The surface this nanobody covers is a stretch of β-strands with exposed aromatic side chains, bordered by loops, a bit of helix and charges of both signs. It belongs to a YdhG-like domain-containing protein from Arenibacter. Every structure and effect on binding described here is computed, not measured.

Target sequence: MELAGIQSGLQAILKAHVPPLRIRMHDASVMEFCGAKAALKGEGSAGGYYFASIVPKSKEVRLYFFPMDTHGQEFQRISASLRNCLKGKSCFRFKKWDAKLEKDIKAMVGKGVKLYQKANLI

Starting nanobody: QVQLVESGGGLVQAGDSLRLACAASGITFSKYFMGWFRQAPGKEREYIARIDRSGSYTYYADSVKGRYTISRDNAKNTAYLQMNSLKPEDTANYYCAANLVRLIGDPDNDDNYWGQGTQVTVSS

Here is the predicted structure of the unmutated complex.
């Protein structure tokens, strides 16, 4: 129940950016977002530059957020609550969901979209 | 249950070629990115190659670029690493990995399924 709400919340946040994103794959294991433009670089599987993946797990929901990897310097000021969810370079792990966290994730994702648009990646 | 089983390692001489295979079971192989890592004694594990789900797009670390080729055969549930012009510094335990997401190379990413590894030793 709580995990399904987290998954739905993340999905809604990312879907608000379609376009310029598109959903490249969606099944029970993963929802993957990439740019709607055809990618000219080798990392553009199925014609789009990778942006994010939502991966539900048994005890958490994971958001893989590629702008944190490619543009990490731009995300040094994300909230402490959001940063506490970050494992490694770009995987956020959510066990809880509240309005503050949702707002912080919305801001982070929106910034990632703007950065990728400015870089002509999406 | 998910299994990745590497094979094809061994002792070879500098300049030789070797082909590693990674046989997968317990997953829908065509949904997964596949990667290769290596770990030399006393060193951190190195991410060296990745191939996308379809086999159309690849990544190579600079240390192996031009000498190694990753490939896959989705009908056989197998990924391969062709290693040419081997050098003594390529001596390592080689691991394959599988992940639903492109970010297979993040060492803190515990979504990877891992093989047990296969040893490659390159003598001078």
């Amino acid at each position: 129940m709580e995990l399904a709400g987290i998954q739905s919340g993340l999905q809604a946040i990312l879907k608000a950016h379609v376009p310029p994103l598109r959903i490249r794959m969606h099944d029970a294991s993963v929802m993957e977002f990439c740019g709607a433009k055809a990618a000219l670089k080798g990392e553009g599987s199925a014609g789009g530059y990778y942006f994010a993946s939502i991966v539900p797990k048994s005890k958490e929901v994971r958001l893989y957020f590629f702008p944190m990897d490619t543009h990490g310097q731009e995300f040094q000021r994300i909230s402490a609550s959001l940063r506490n969810c970050l494992k490694g370079k770009s995987c956020f792990r959510f066990k809880k969901w509240d309005a503050k966290l949702e707002k912080d994730i919305k801001a982070m994702v929106g910034k990632g979209v703007k950065l990728y648009q400015k870089a002509n990646l999406i | 249950q998910v299994q990745l089983v590497e094979s094809g390692g061994g002792l070879v001489q500098a300049g030789d070629s070797l082909r590693l295979a990674c046989a997968a079971s317990g997953i829908t192989f065509s949904k997964y990115f596949m990667g290769w890592f290596r770990q030399a004694p006393g060193k951190e594990r190195e991410y060296i190659a990745r191939i996308d789900r379809s086999g159309s797009y690849t990544y190579y670390a600079d240390s192996v670029k031009g000498r190694y080729t990753i490939s896959r055969d989705n009908a056989k549930n197998t990924a391969y690493l062709q290693m040419n012009s081997l050098k003594p510094e390529d001596t390592a335990n080689y691991y394959c990995a599988a992940n639903l997401v492109r970010l297979i190379g993040d060492p803190d990413n515990d979504d990877n399924y891992w093989g047990q590894g296969t040893q490659v030793t390159v003598s001078s």

Numbering runs sequentially along each chain, with no antibody scheme. Substitutions are always in the binder, and each step is made on the current lead and compared with it.

Step 1 is L103Y in CDR3, where the leucine rests against target Y50, Y64 and F66. The variant is predicted to bind more avidly than the starting design and becomes the current lead. The tyrosine stays against target Y50 and Y64 and adds a hydrogen bond to S90. A ring with a hydroxyl probably suits an aromatic patch with a polar rim.

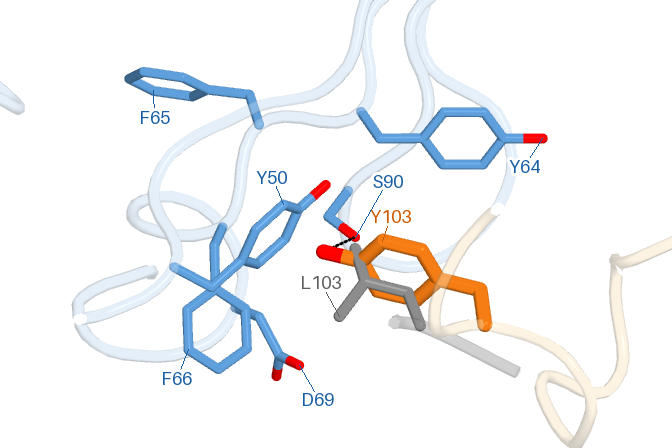
L103Y, with the old side chain in gray, the new one in orange, and target residues including Y50, Y64 and S90 in blue. Throughout, dashed lines are the polar contacts of just the one model drawn; some don't hold up in repeat predictions, and the text doesn't count them.

Step 2 is F33Y+R102M+G105D+D108N. Binder F33 and G105 have no steady partners, R102 pairs with target E43 and lies against Y50 and F66, and binder D108 meets target K87, G88 and R93. The variant is expected to lose affinity. Y33 hydrogen-bonds to target E32 and D105 pairs with target K89, but M102 keeps only the aromatic contacts and N108 almost lets go. The losses apparently outweigh the gains.

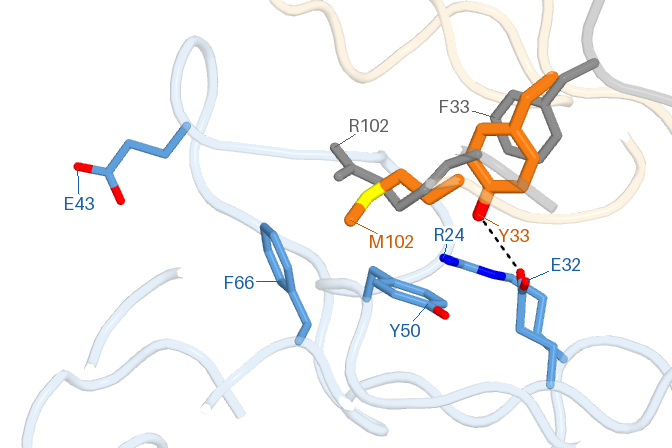
R102M and F33Y beside target E32, E43, Y50 and F66.

Step 3 is Y57N+D108R. Binder Y57, in CDR2, lies along target K41 to E43, while D108 hydrogen-bonds to the backbone of target G88. The pair makes predicted binding much weaker. N57 bonds to the backbone of target G42, and R108 still touches G88 but loses that hydrogen bond. A positive charge near target K87 and R93 may be unfavorable.

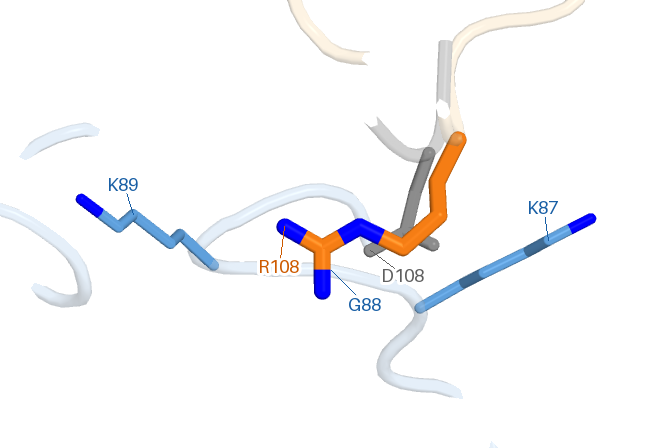
D108R next to target K87, G88 and K89.

Step 4, F33R+D111W, changes a CDR1 residue with no steady contact and an aspartate salt-bridged to target K57. This variant is likely to bind far less avidly than the current lead. It cannot be placed reliably on the target, so there are no new contacts to read, though replacing a paired charge with a bulky ring could contribute.

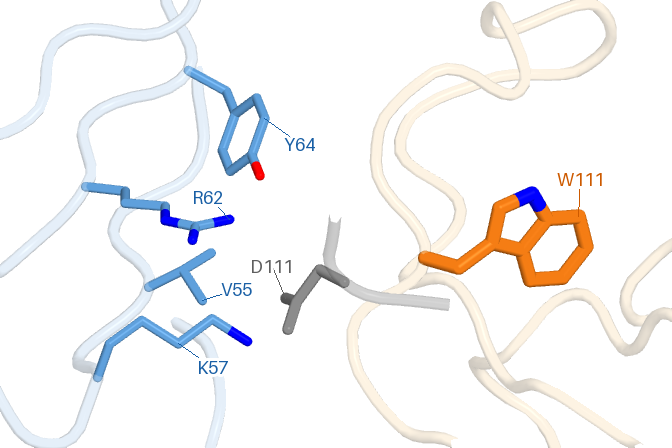
D111W with target V55, K57, R62 and Y64.

Step 5 is S56N+L100D+V101E+D108W. Binder S56 has no steady partner, L100 touches target S29 and V30, V101 leans on target Y64, and D108 holds the target's G88 loop. A large loss of affinity is predicted, and no trustworthy binding mode emerges. Putting acids at two hydrophobic contacts is plausibly costly, but the four substitutions cannot be separated.

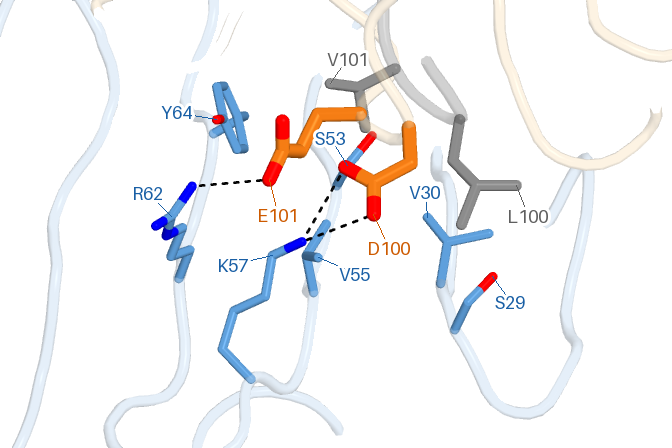
V101E and L100D near target S29, V30 and Y64.

Step 6 is R53T+Y103P. Binder R53 pairs with target E32, touches M25 and sits close to the like-charged R24, while binder Y103 occupies the aromatic patch. These substitutions make modelled binding much weaker and leave the complex's geometry uncertain. Proline removes the aromatic ring and constrains the backbone, which could disturb CDR3, though the threonine may also matter.

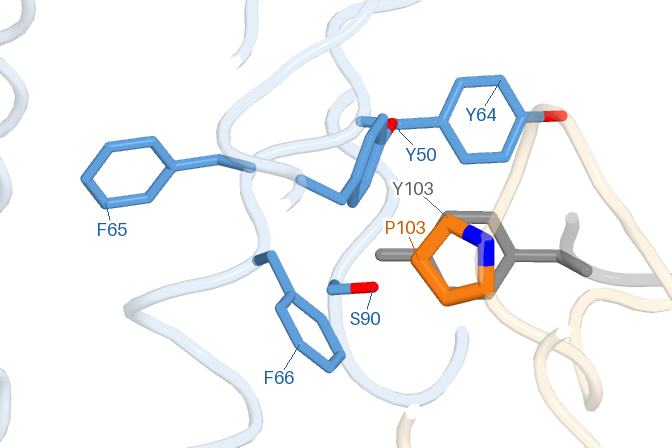
Y103P with target Y50, Y64, F66 and S90.

Step 7, Y57K+R102I, replaces two residues that both touch target E43, the arginine through a salt bridge. The variant is expected to bind far less avidly than the current lead. K57 only grazes the target loop, and I102 contacts target E43 and Y50 without offering a charge. Leaving that acid beside a hydrophobic side chain may be part of the cost.

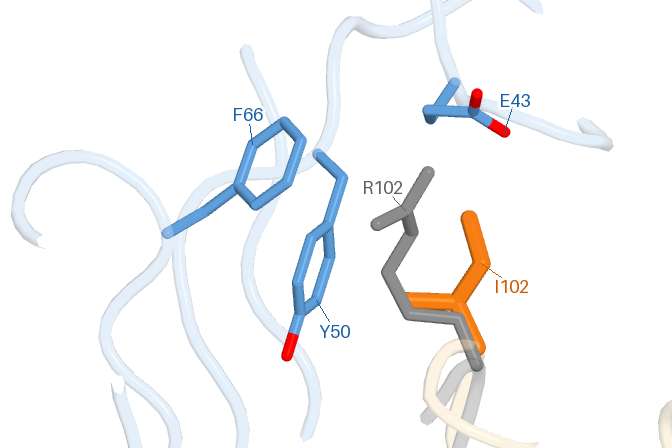
R102I beside target E43, Y50 and F66.

Step 8 is R53W+S56L, changing the arginine that meets target M25 and E32 and a serine with no steady contact. Predicted affinity falls sharply. W53 lies against target R24 in place of those partners, and L56 remains unengaged. Tryptophan may be too bulky for this charged corner, although it is not tested alone.

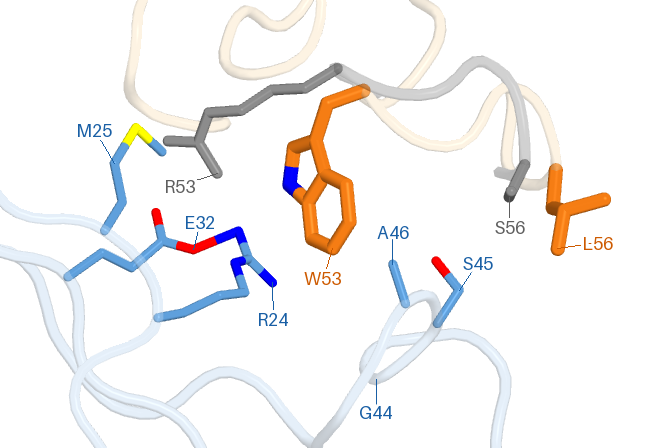
R53W and S56L with target R24, M25, E32 and S45.

Step 9 is S56M+Y57N, at the same serine and the tyrosine along target K41 to E43. Computed binding is about the same, and the current lead stays. Neither new residue makes a steady contact, so the tyrosine looks dispensable here. That points to D108R as the likelier cause of the loss in step 3.

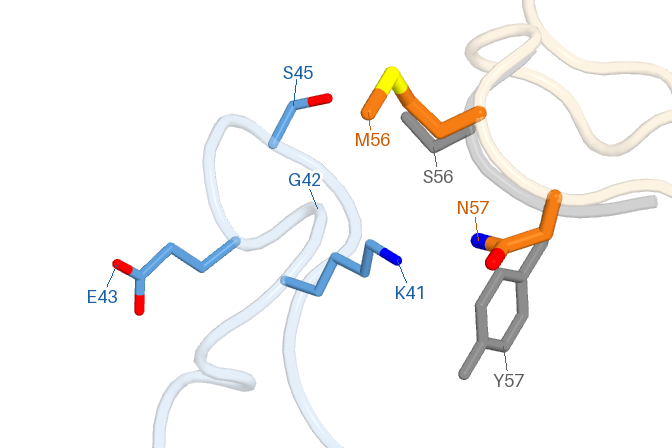
Y57N and S56M near target K41, G42, E43 and S45.

Step 10 is G105R alone, at a CDR3 glycine with no steady partner. The variant is predicted to bind less avidly than the current lead. R105 touches target F66 and pairs with D69, but the binder shifts and loses contacts with target M25, G42 and K87. The new salt bridge apparently does not repay the rearrangement.

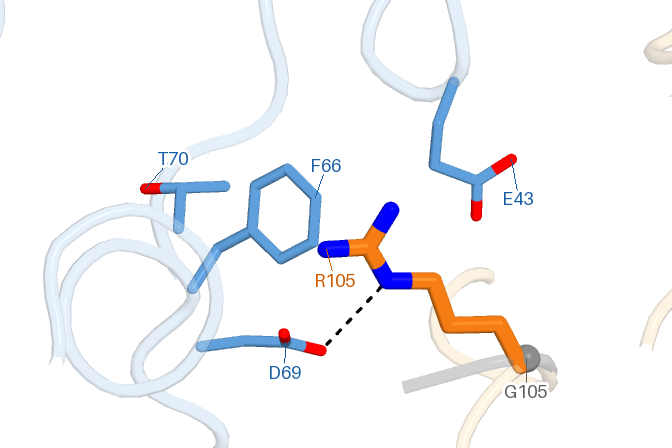
G105R near target E43, F66 and D69, with the old binder laid onto the new pose.

Step 11 is R53F+L100F+Y103F+D110L. The old residues supply, respectively, a salt bridge to target E32, contact with S29 and V30, a hydrogen bond to S90, and salt bridges to R62 and R93. The variant is expected to lose much of its affinity, and no dependable complex is obtained. Stripping so many polar interactions at once is a reasonable explanation.

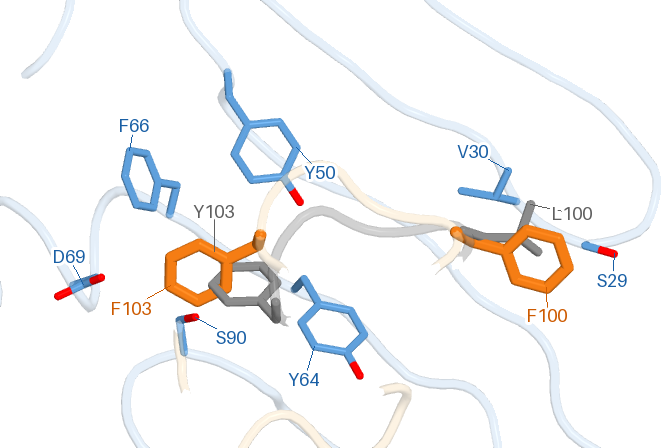
Y103F and L100F with target S29, V30, Y50, Y64 and S90.

Step 12 is K31R+R102A+G105R+N112L. Binder K31 meets target M25 and D27, R102 holds target E43, Y50 and F66, and the other two have no steady partners. The set makes predicted binding stronger and joins L103Y in the current lead. The binder shifts, with R31 still paired to target D27 and L112 unengaged. A102 touches target Y50 and hydrogen-bonds through its backbone to E32, while R105 bridges both target E43 and D69. Since G105R alone is unfavorable, one reading is that shrinking residue 102 lets R105 take over E43, though no variant isolates this.

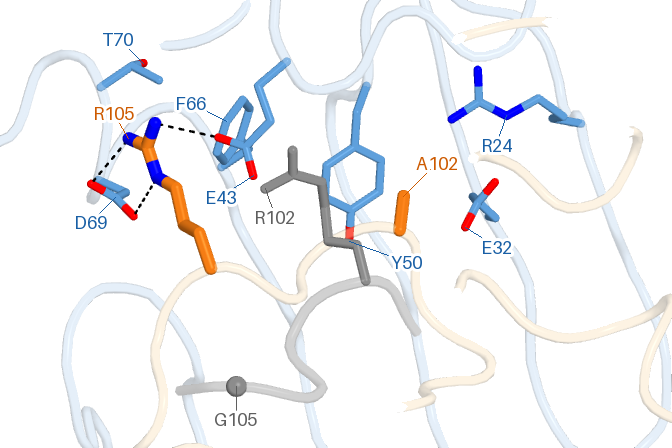
R102A and G105R among target E32, E43, Y50, F66 and D69.

Step 13 is N109V, at a CDR3 asparagine that touches and hydrogen-bonds to target Y64. The variant is likely to bind about as well as the current lead and is not carried forward. Valine keeps the contact without the hydrogen bond, suggesting that the bond adds little.

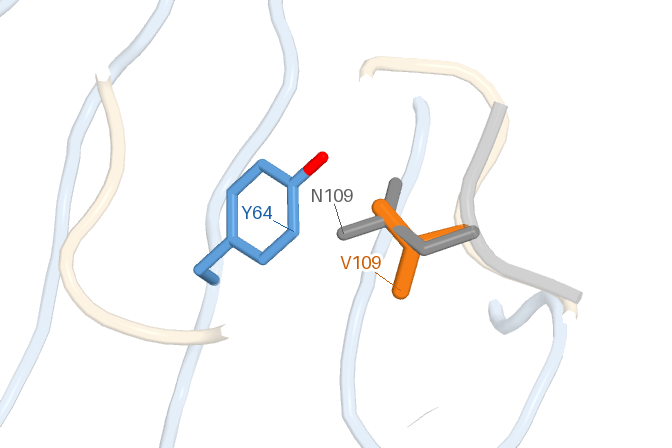
N109V beside target Y64.

Step 14 is R53K+A102F. The arginine still pairs with target E32 near R24, and the alanine touches target Y50. The variant is predicted to gain affinity, so both substitutions enter the current lead. F102 keeps the backbone bond to target E32 and lies against G44, A46 and Y50, while K53 merely brushes target M25. The ring probably fills space that alanine leaves open, and relief from repulsion by target R24 may offset the lost salt bridge.

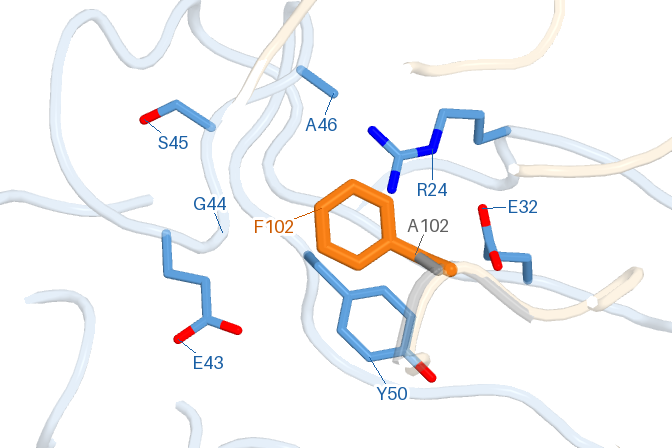
A102F with target E32, G44, A46 and Y50.

Step 15 is Y103L+R105D. The tyrosine now spans the aromatic patch and hydrogen-bonds to target D69, and the arginine bridges target E43 and D69. The pair makes computed binding far weaker. The binder sits differently, with L103 out of steady contact and D105 bonded to the backbone of target K89. Leucine reaches the patch in the starting design, so repulsion between the new aspartate and the target's acids may help drive the move.

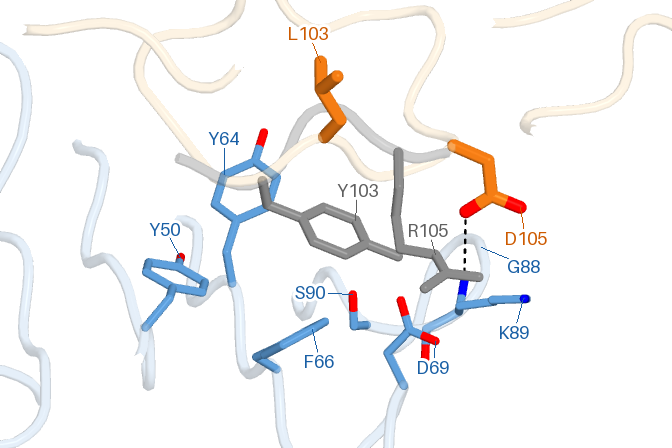
Y103L and R105D with target Y50, Y64, D69 and K89.

Step 16 is D106N, at a CDR3 aspartate that only skims target G88 and K89. The variant is predicted to bind far less avidly than the current lead. N106 still skims K89, and the contacts do not explain so large a drop. Longer-range attraction to this basic loop is one possibility.

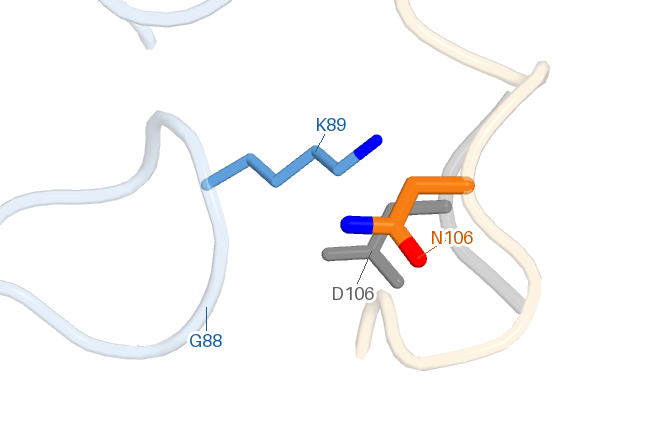
D106N next to target G88 and K89.

The best design overall comes from step 14. It carries K31R+R53K+R102F+L103Y+G105R+N112L, has a confidently modelled interface, and is predicted to bind far better than the start.

Final sequence: QVQLVESGGGLVQAGDSLRLACAASGITFSRYFMGWFRQAPGKEREYIARIDKSGSYTYYADSVKGRYTISRDNAKNTAYLQMNSLKPEDTANYYCAANLVFYIRDPDNDDLYWGQGTQVTVSS

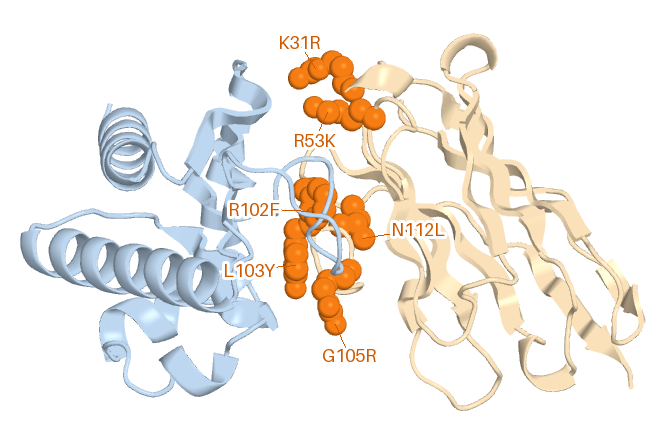
The final complex, with the target in pale blue, the binder in pale orange, and side chains that differ from the start as orange spheres.

For this target, the predictions favor an interface carried mainly by CDR3. Its center is hydrophobic and aromatic: binder V101 against target Y64, F102 between target Y50 and the G44 loop, and Y103 across the aromatic patch with a hydrogen bond at the rim. Around it they favor complementary charges, with binder D110 and D111 facing target R93, K57 and R62, and a basic residue at 31 facing target D27. Arginine at 105 suits target E43 and D69, but is favored only in designs where R102 has been replaced.

Binder positions 56, 57 and 109 appear to tolerate some change. The predictions argue against neutralizing D106 and, less certainly because these substitutions come in groups, against acids at 100, 101 or 105, proline at 103, large aromatics at 53, and giving up the aspartates at 108, 110 or 111.